# A nanobody against a Flavobacteriaceae lipocalin family protein

The starting design is a nanobody (VHH) that uses all three CDRs to meet a lipocalin family protein from Flavobacteriaceae. The structures and binding effects described here are computed estimates, and none has been checked by experiment.

Target sequence: MKKLVAIVSIIAFTIGCSESEDNLEVTQENLVGNWKLIQAYNDPGDGSGDFEPVQDGYRFTLNEDGTFTSERLIECATGTYTIEDNTKLVFNYDCDNFTEVYIDIIRFSGNDLITSPREPFACIEGCSKKFSKNGLFF

Starting design: QVQLVETGGGLVQPGGSLRLSCTASGFTFRLYAMTWYRQAPGKQRELVAVIEDYPPSTNYTDSVRGRFTISRDNTKNMVYLQMNSLKPEDTAVYYCNVEGSRSWGQGTQVTVSS

Structure prediction before any mutation:
């Protein structure tokens, strides 16, 4: 516990090494955690879109054991997930009398997760979401 | 409880148009994606279109893309499906829903026949 007046120096050293221009790799280690929708891409259909803040964005959680919870769907909040081809996040929703598969193409923008729907409908444009790890700031 | 009431179906000739309406209640409408499904006789219900504000986006199954337009009015808790250039294969009962719900309305019949 103790560590750590010297660890303030180590933390500063670590901060200096965690350059803000680097995107996280798509791995389970980087995906596990609590995610909050903070921005959504708003495209008026002419290519002039940009990410805009989302008020009351929904949350989802990816667990190390391959389970997830999510506030996205009204009547099913749980299931299992997989990561495919280091580019896809597969949500297998599994609730009483409800089984559905949602697939997103994913990437990181710095530490933020960008998702674009692939199934059941593919994203053509103007449909990306940006999530942050909300609980990690404490 | 999710409640959904579809209206606006009818009999039209090929090439015709219809506008379907759906009134939704029992949940906070603006927070969820809304969908249209259809079910032709002897077939499974299939997803036709989706709209959400989170992000603002719409999408369609390939067979209706460019012909159908989904829209919503969050102040009235309504979702719409404008169907243009209708074909006989669009004949079905049309249902709206909220994404992830297992509650269904009665649907509205669309029949495209010469």

Numbering runs sequentially along each chain, without an antibody scheme. The binder's Phe27, Tyr32 and Val98 gather around target Ile74, while binder Glu99 forms a salt bridge with Arg72 in the same target loop. In CDR2, Glu52 pairs with target Lys129, and the binder's Leu47, Val50 and Asn59 lie against target Phe121. Each step makes one change to the parent sequence, meaning the best design so far.

## Step 1: N59D

Asn59 in CDR2 rests on target Phe121 and hydrogen bonds to the backbone of target Ala122. With aspartate, predicted binding is about the same, and the parent sequence stays. Asp59 keeps the Phe121 contact but loses the hydrogen bond, which suggests that this bond contributes little.

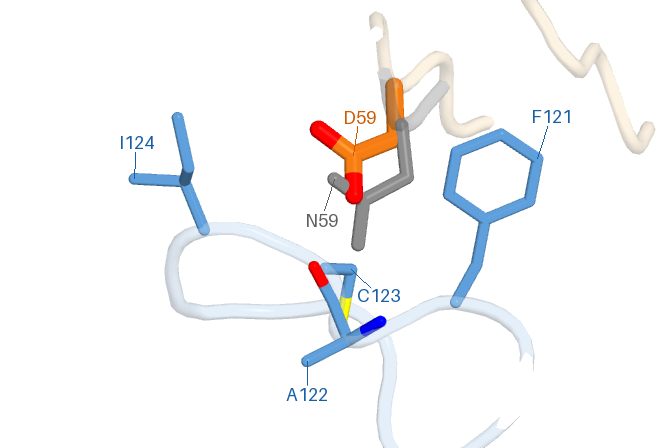
N59D, with the old side chain in gray, the new one in orange, and target Phe121, Ala122, Cys123 and Ile124 in blue. Only one of the repeated predictions is pictured each time, with dashes for its possible hydrogen bonds; the discussion ignores those that don't recur across predictions.

## Step 2: Y32M

Tyr32 in CDR1 lies against target Ile74. The methionine variant is predicted to bind far more weakly and is dropped. It cannot be placed reliably on the target, so its contacts are unknown. A flexible chain may be a poor substitute for a broad, rigid ring here.

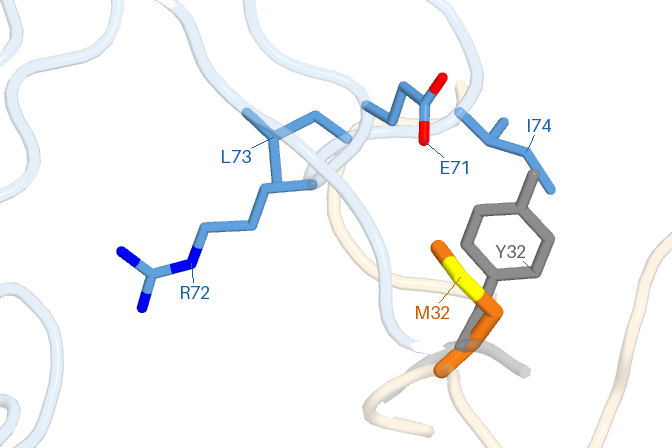
Y32M beside target Glu71, Arg72, Leu73 and Ile74.

## Step 3: Y54G

Tyr54 in CDR2 touches target Val54 and hydrogen bonds to the backbone of target Gln55. Predicted binding is stronger with glycine, and Y54G enters the parent sequence. Gly54 has no consistent target contact, so new interactions do not explain the gain. Removing the ring may relieve crowding or let the loop turn more easily.

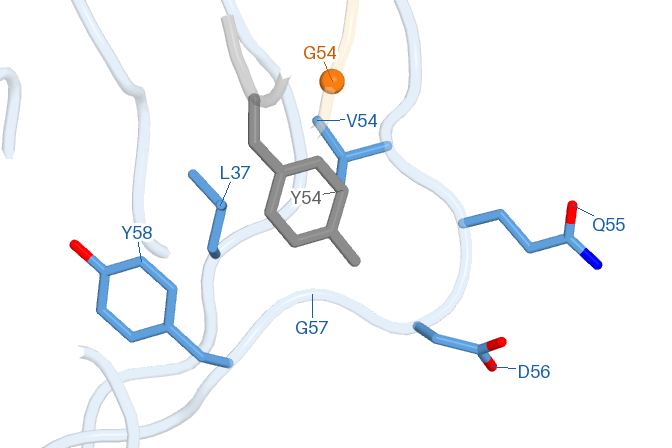
Y54G near target residues including Val54, Gln55, Asp56 and Tyr58.

## Step 4: S57T

Ser57 in CDR2 only grazes target Gly126 and Cys127. With threonine, the design is predicted to bind more tightly, and the change is carried forward. Thr57 sits against Cys127 and hydrogen bonds to the backbone of target Tyr41. Its extra methyl group probably adds packing while helping to orient the hydroxyl.

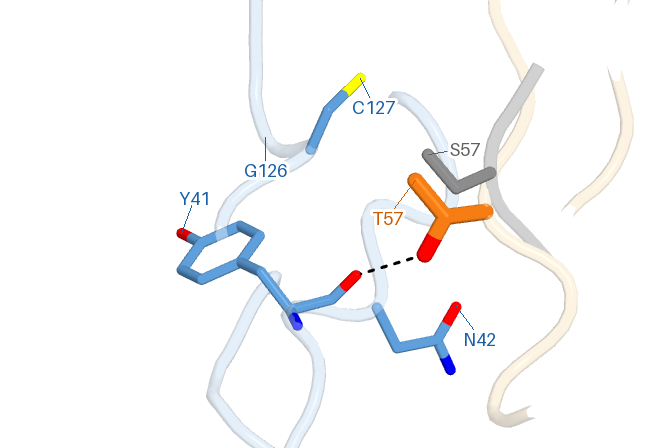
S57T with target Tyr41, Asn42, Gly126 and Cys127.

## Step 5: S101N

Ser101 in CDR3 hydrogen bonds to target Glu75. Asparagine makes predicted binding weaker, so serine stays. Asn101 only brushes target Ile74 and Glu75, and binder Arg102 loses its backbone hydrogen bond to Glu75, although binder Tyr32 gains contact with target Leu73. The short hydroxyl side chain seems better sized for holding the loop against Glu75.

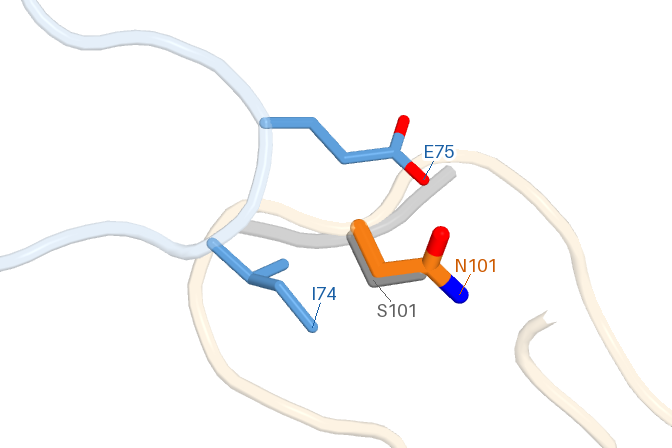
S101N next to target Ile74 and Glu75.

## Step 6: D53L

Asp53 in CDR2 has no lasting contact with the target. The leucine variant is predicted to bind more tightly and becomes the parent sequence. Leu53 packs against target Tyr58, and binder Leu31 now reaches target Asp56. A nonpolar side chain likely suits the aromatic ring, and removing a negative charge may also help against this acidic target.

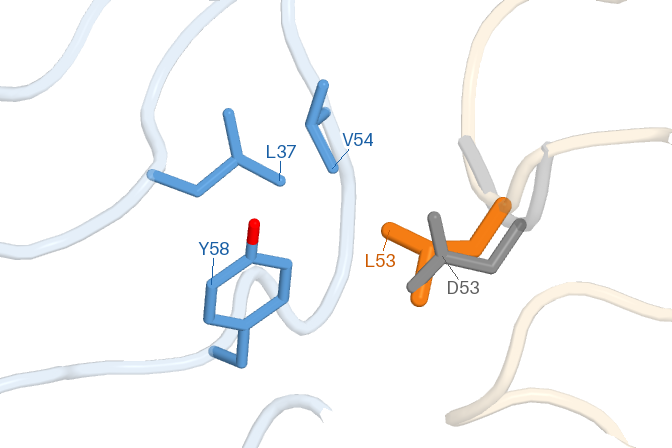
D53L with target Leu37, Val54 and Tyr58.

## Step 7: S103R

Ser103 in CDR3 makes only glancing contact with target Glu75. Arginine leaves predicted binding essentially unchanged and is not adopted. Arg103 does form a salt bridge with Glu75, but the cost of ordering a long side chain and shedding its water may cancel the benefit.

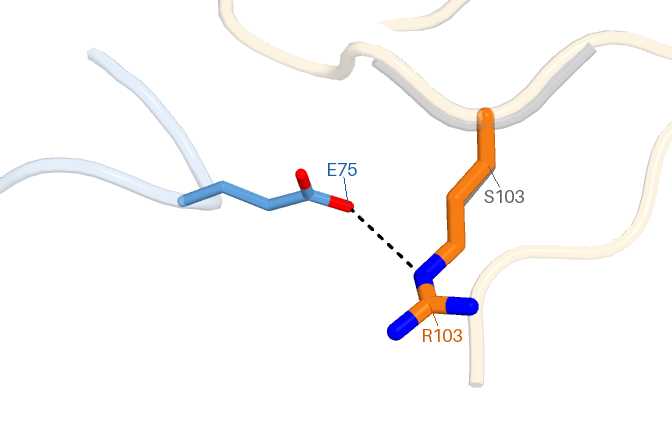
S103R beside target Glu75.

## Step 8: P55Q

Pro55 in CDR2 nestles against the target's Ala40, Asn42 and Glu52. Predicted binding is much weaker with glutamine, and proline is retained. The binder shifts, leaving Gln55 just within reach of Asn42. Some contacts form elsewhere, but binder Leu31, Thr57 and Asn59 lose theirs with target Asp56, Tyr41 and Phe121, respectively. Proline's rigid ring probably shapes the loop as well as providing packing.

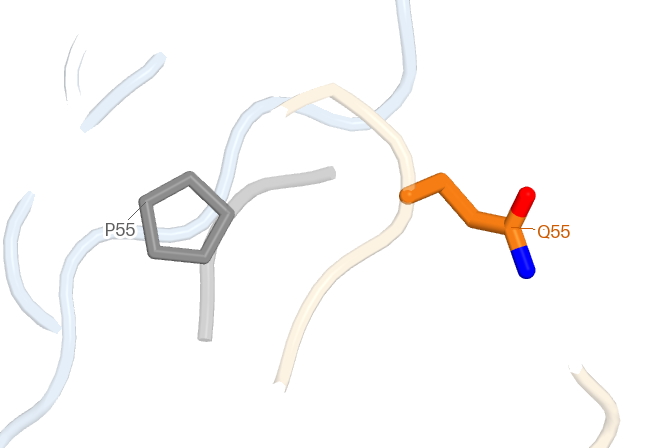
P55Q, with the old binder laid onto the new pose and no target residue near enough to draw.

## Step 9: S103G

Binder Ser103, at the fringe of target Glu75, now becomes glycine. This design is predicted to bind far more weakly and is set aside. It sits differently on the target, with Gly103 skimming target Ile74. Since both serine and arginine are tolerated, the likely problem is the extra backbone freedom that glycine gives CDR3.

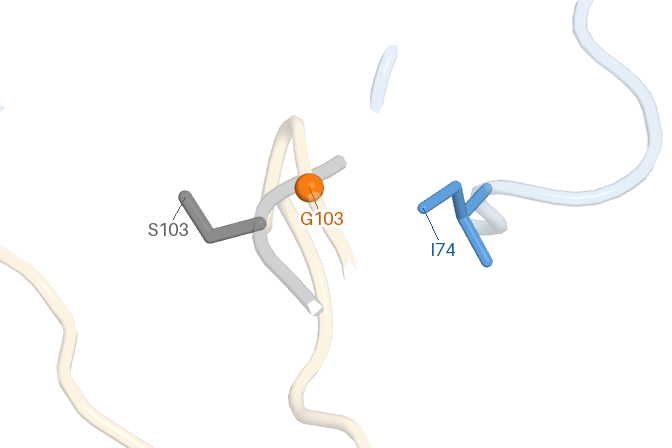
S103G near target Ile74, with the old binder laid onto the new pose.

## Step 10: G100N

Gly100 in CDR3 lightly touches target Leu73, Ile74, Glu75 and Phe98. With asparagine, predicted binding is far weaker, so glycine remains. No dependable model of the complex emerges. There may be no room for a side chain here, or the loop may need a backbone shape that favors glycine.

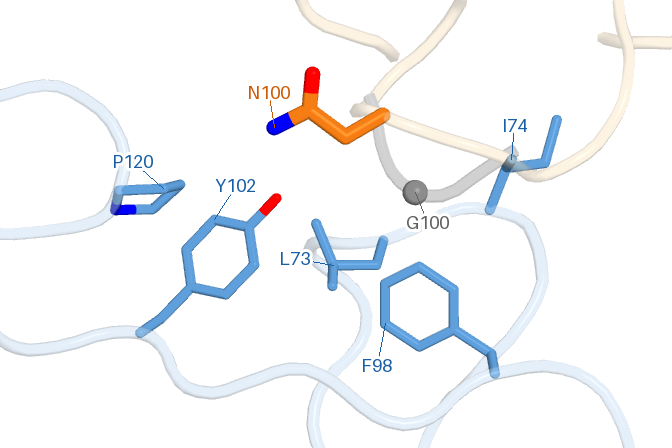
G100N laid onto the earlier design's pose, with target Leu73, Ile74, Phe98, Tyr102 and Pro120.

## Step 11: E99Q

Glu99 in CDR3 forms a salt bridge with target Arg72, packs against target Leu73 and Tyr102, and shares a backbone-to-backbone hydrogen bond with target Ile74. The glutamine variant is predicted to bind much more weakly and is discarded.

Gln99 keeps the packing and the backbone bond but lacks the salt bridge. Elsewhere, binder Asn59 and Arg102 lose packing with target Cys123 and Asn97, while binder Tyr32 gains it with Leu73. Glutamine and glutamate are nearly the same shape, which points to the charge as the important feature.

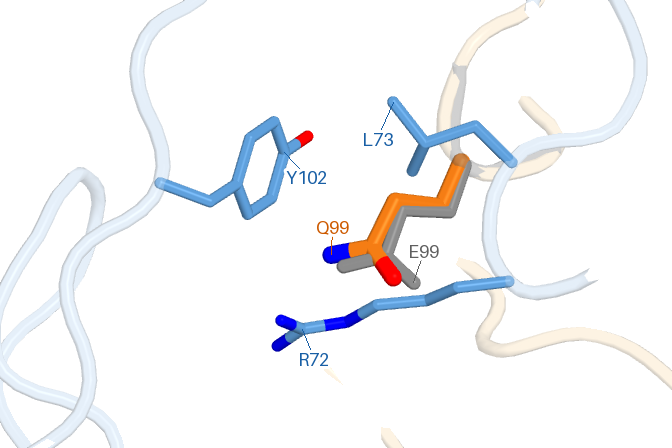
E99Q among target Arg72, Leu73 and Tyr102.

## Step 12: Y32T

In the current parent sequence, Tyr32 rests against target Arg72 and Ile74. Predicted binding is far weaker with threonine, and tyrosine is kept. Thr32 scarcely reaches Ile74. Despite some new contacts elsewhere, binder Arg30 and Leu31 lose their hold on target Asp56, as does binder Pro55 on target Ala40. Together with Y32M, this suggests that the aromatic ring both covers the target loop and helps position CDR1.

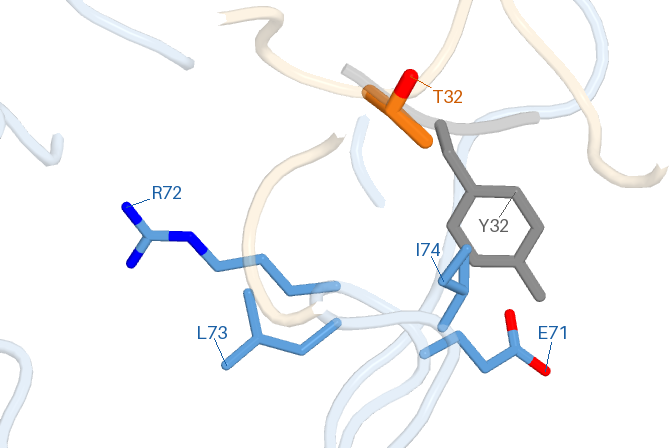
Y32T alongside target Glu71, Arg72, Leu73 and Ile74.

## Step 13: R102K

Arg102 in CDR3 lies along target Asn97 and Phe98 and hydrogen bonds to the Asn97 backbone, while its own backbone bonds to target Glu75. The lysine variant is predicted to bind about as tightly, and the parent sequence stands. Lys102 keeps the Glu75 bond and the Phe98 packing, so the lost Asn97 contacts appear dispensable.

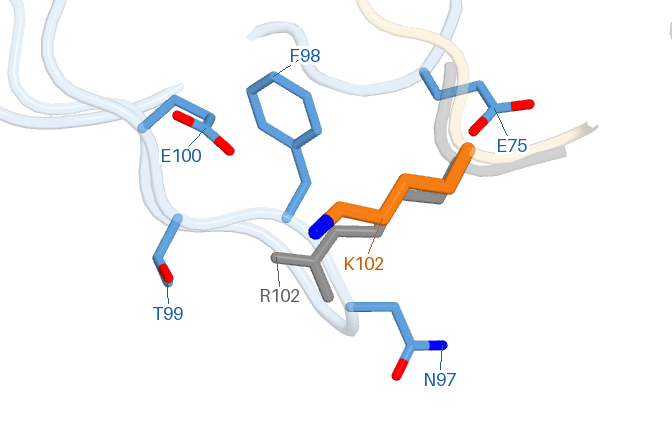
R102K with target residues including Glu75, Asn97 and Phe98.

## Step 14: R102L

Leucine replaces the same binder arginine, which contacts target Glu75, Asn97 and Phe98. Predicted binding is weaker, and the change is not kept. Leu102 still packs against Asn97 and Phe98, but the backbone bond to Glu75 is gone. Given the lysine result, a long, positively charged side chain probably suits these acidic surroundings better than a branched, nonpolar one.

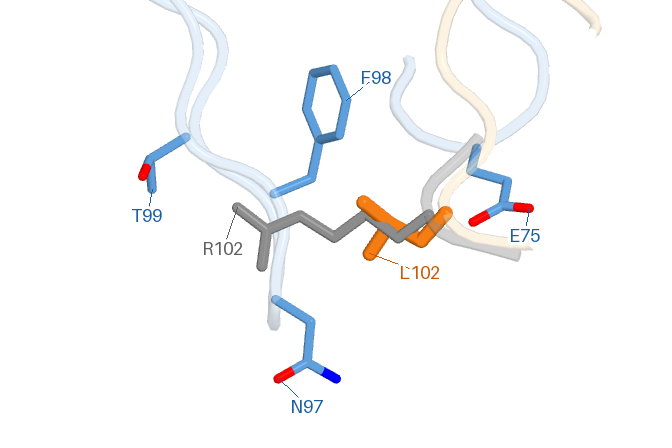
R102L with target Glu75, Asn97, Phe98 and Thr99.

## Step 15: G100F

Binder Gly100, in light contact with target Leu73, Ile74, Glu75 and Phe98, becomes phenylalanine. The variant is predicted to bind far more weakly and is dropped. Its placement on the target is too uncertain to assign contacts. Both a polar and an aromatic replacement are costly here, which suggests a constraint of space or backbone geometry.

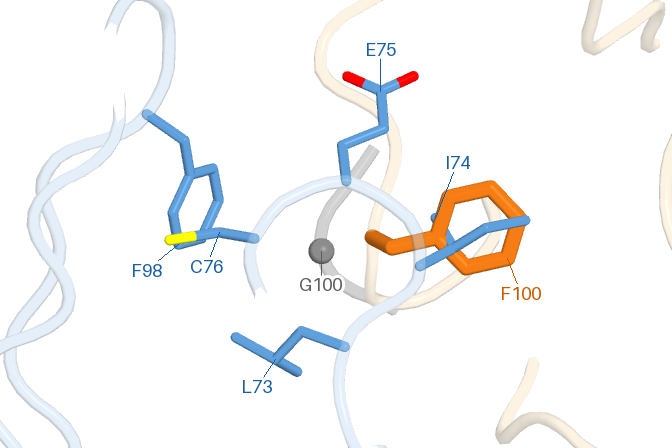
G100F laid onto the earlier design's pose, with target Leu73, Ile74, Glu75, Cys76 and Phe98.

## Step 16: G54Y

Binder Gly54, which now just brushes target Val54, returns to the original tyrosine. Predicted binding is much weaker, so glycine stays. Tyr54 packs against Val54 without its former bond to target Gln55. Binder Glu99 gains a hydrogen bond to target Tyr102, but binder Asn59 and Thr61 lose contact with target Cys123 and Phe121, respectively. Consistent with step 3, the ring may keep the rest of CDR2 from settling onto the target.

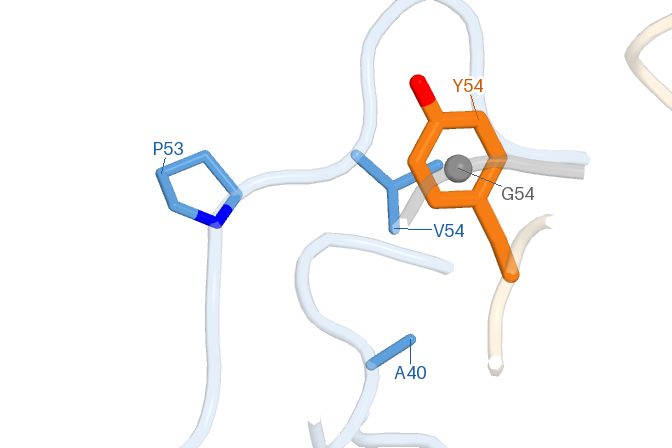
G54Y near target Ala40, Pro53 and Val54.

## Step 17: R30Y

Arg30 in CDR1 forms a salt bridge with target Asp56. Tyrosine makes no appreciable difference to predicted binding, and arginine is retained. Tyr30 both hydrogen bonds to Asp56 and packs against it, which may make up for the lost charge pair.

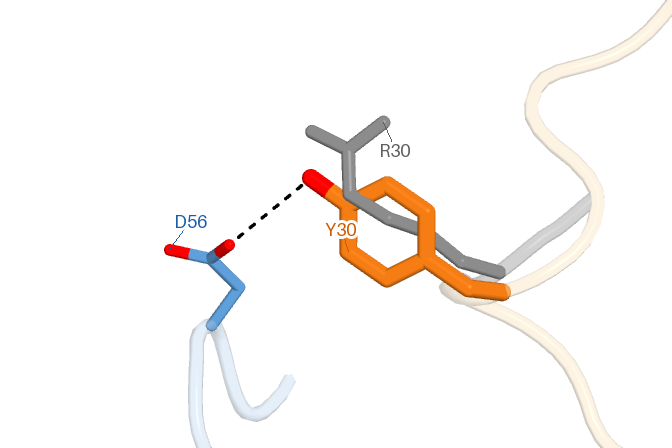
R30Y beside target Asp56.

## The final design: D53L, Y54G and S57T

The best design overall carries three changes, all in CDR2. It is predicted to bind far more tightly than the starting design, and its interface is modeled with confidence.

Final sequence: QVQLVETGGGLVQPGGSLRLSCTASGFTFRLYAMTWYRQAPGKQRELVAVIELGPPTTNYTDSVRGRFTISRDNTKNMVYLQMNSLKPEDTAVYYCNVEGSRSWGQGTQVTVSS

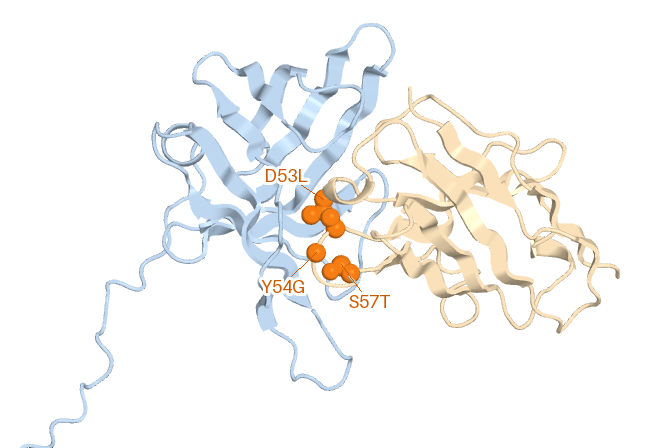
The whole final complex, with the target in pale blue, the binder in pale orange, and side chains that differ from the start as orange spheres.

## What this target wants from a binder

The predictions favor a close fit around the target loop from Arg72 to Glu75. On the binder, that means an aromatic ring at 32 against Arg72 and Ile74, a negative charge at 99 facing Arg72, and glycine at 100. A small hydroxyl at 101 and a long basic side chain at 102 go with intact hydrogen bonds to target Glu75.

In CDR2, the models prefer nonpolar leucine at 53 against target Tyr58, glycine at 54, proline at 55, and threonine at 57 against target Tyr41 and Cys127. Binder Phe27 and Val98 on target Ile74, binder Leu47 and Val50 on target Phe121, and binder Glu52 with target Lys129 also line the interface, though no step tests them.

The changes to avoid, by these predictions, are those that put a bulky ring at binder position 54, add a side chain at 100, remove the ring at 32 or the charge at 99 or 102, or loosen the backbone at 55 or 103. Positions 30, 59 and 103 each accept an alternative without gain, and even an added salt bridge at 103 leaves predicted binding about where it was.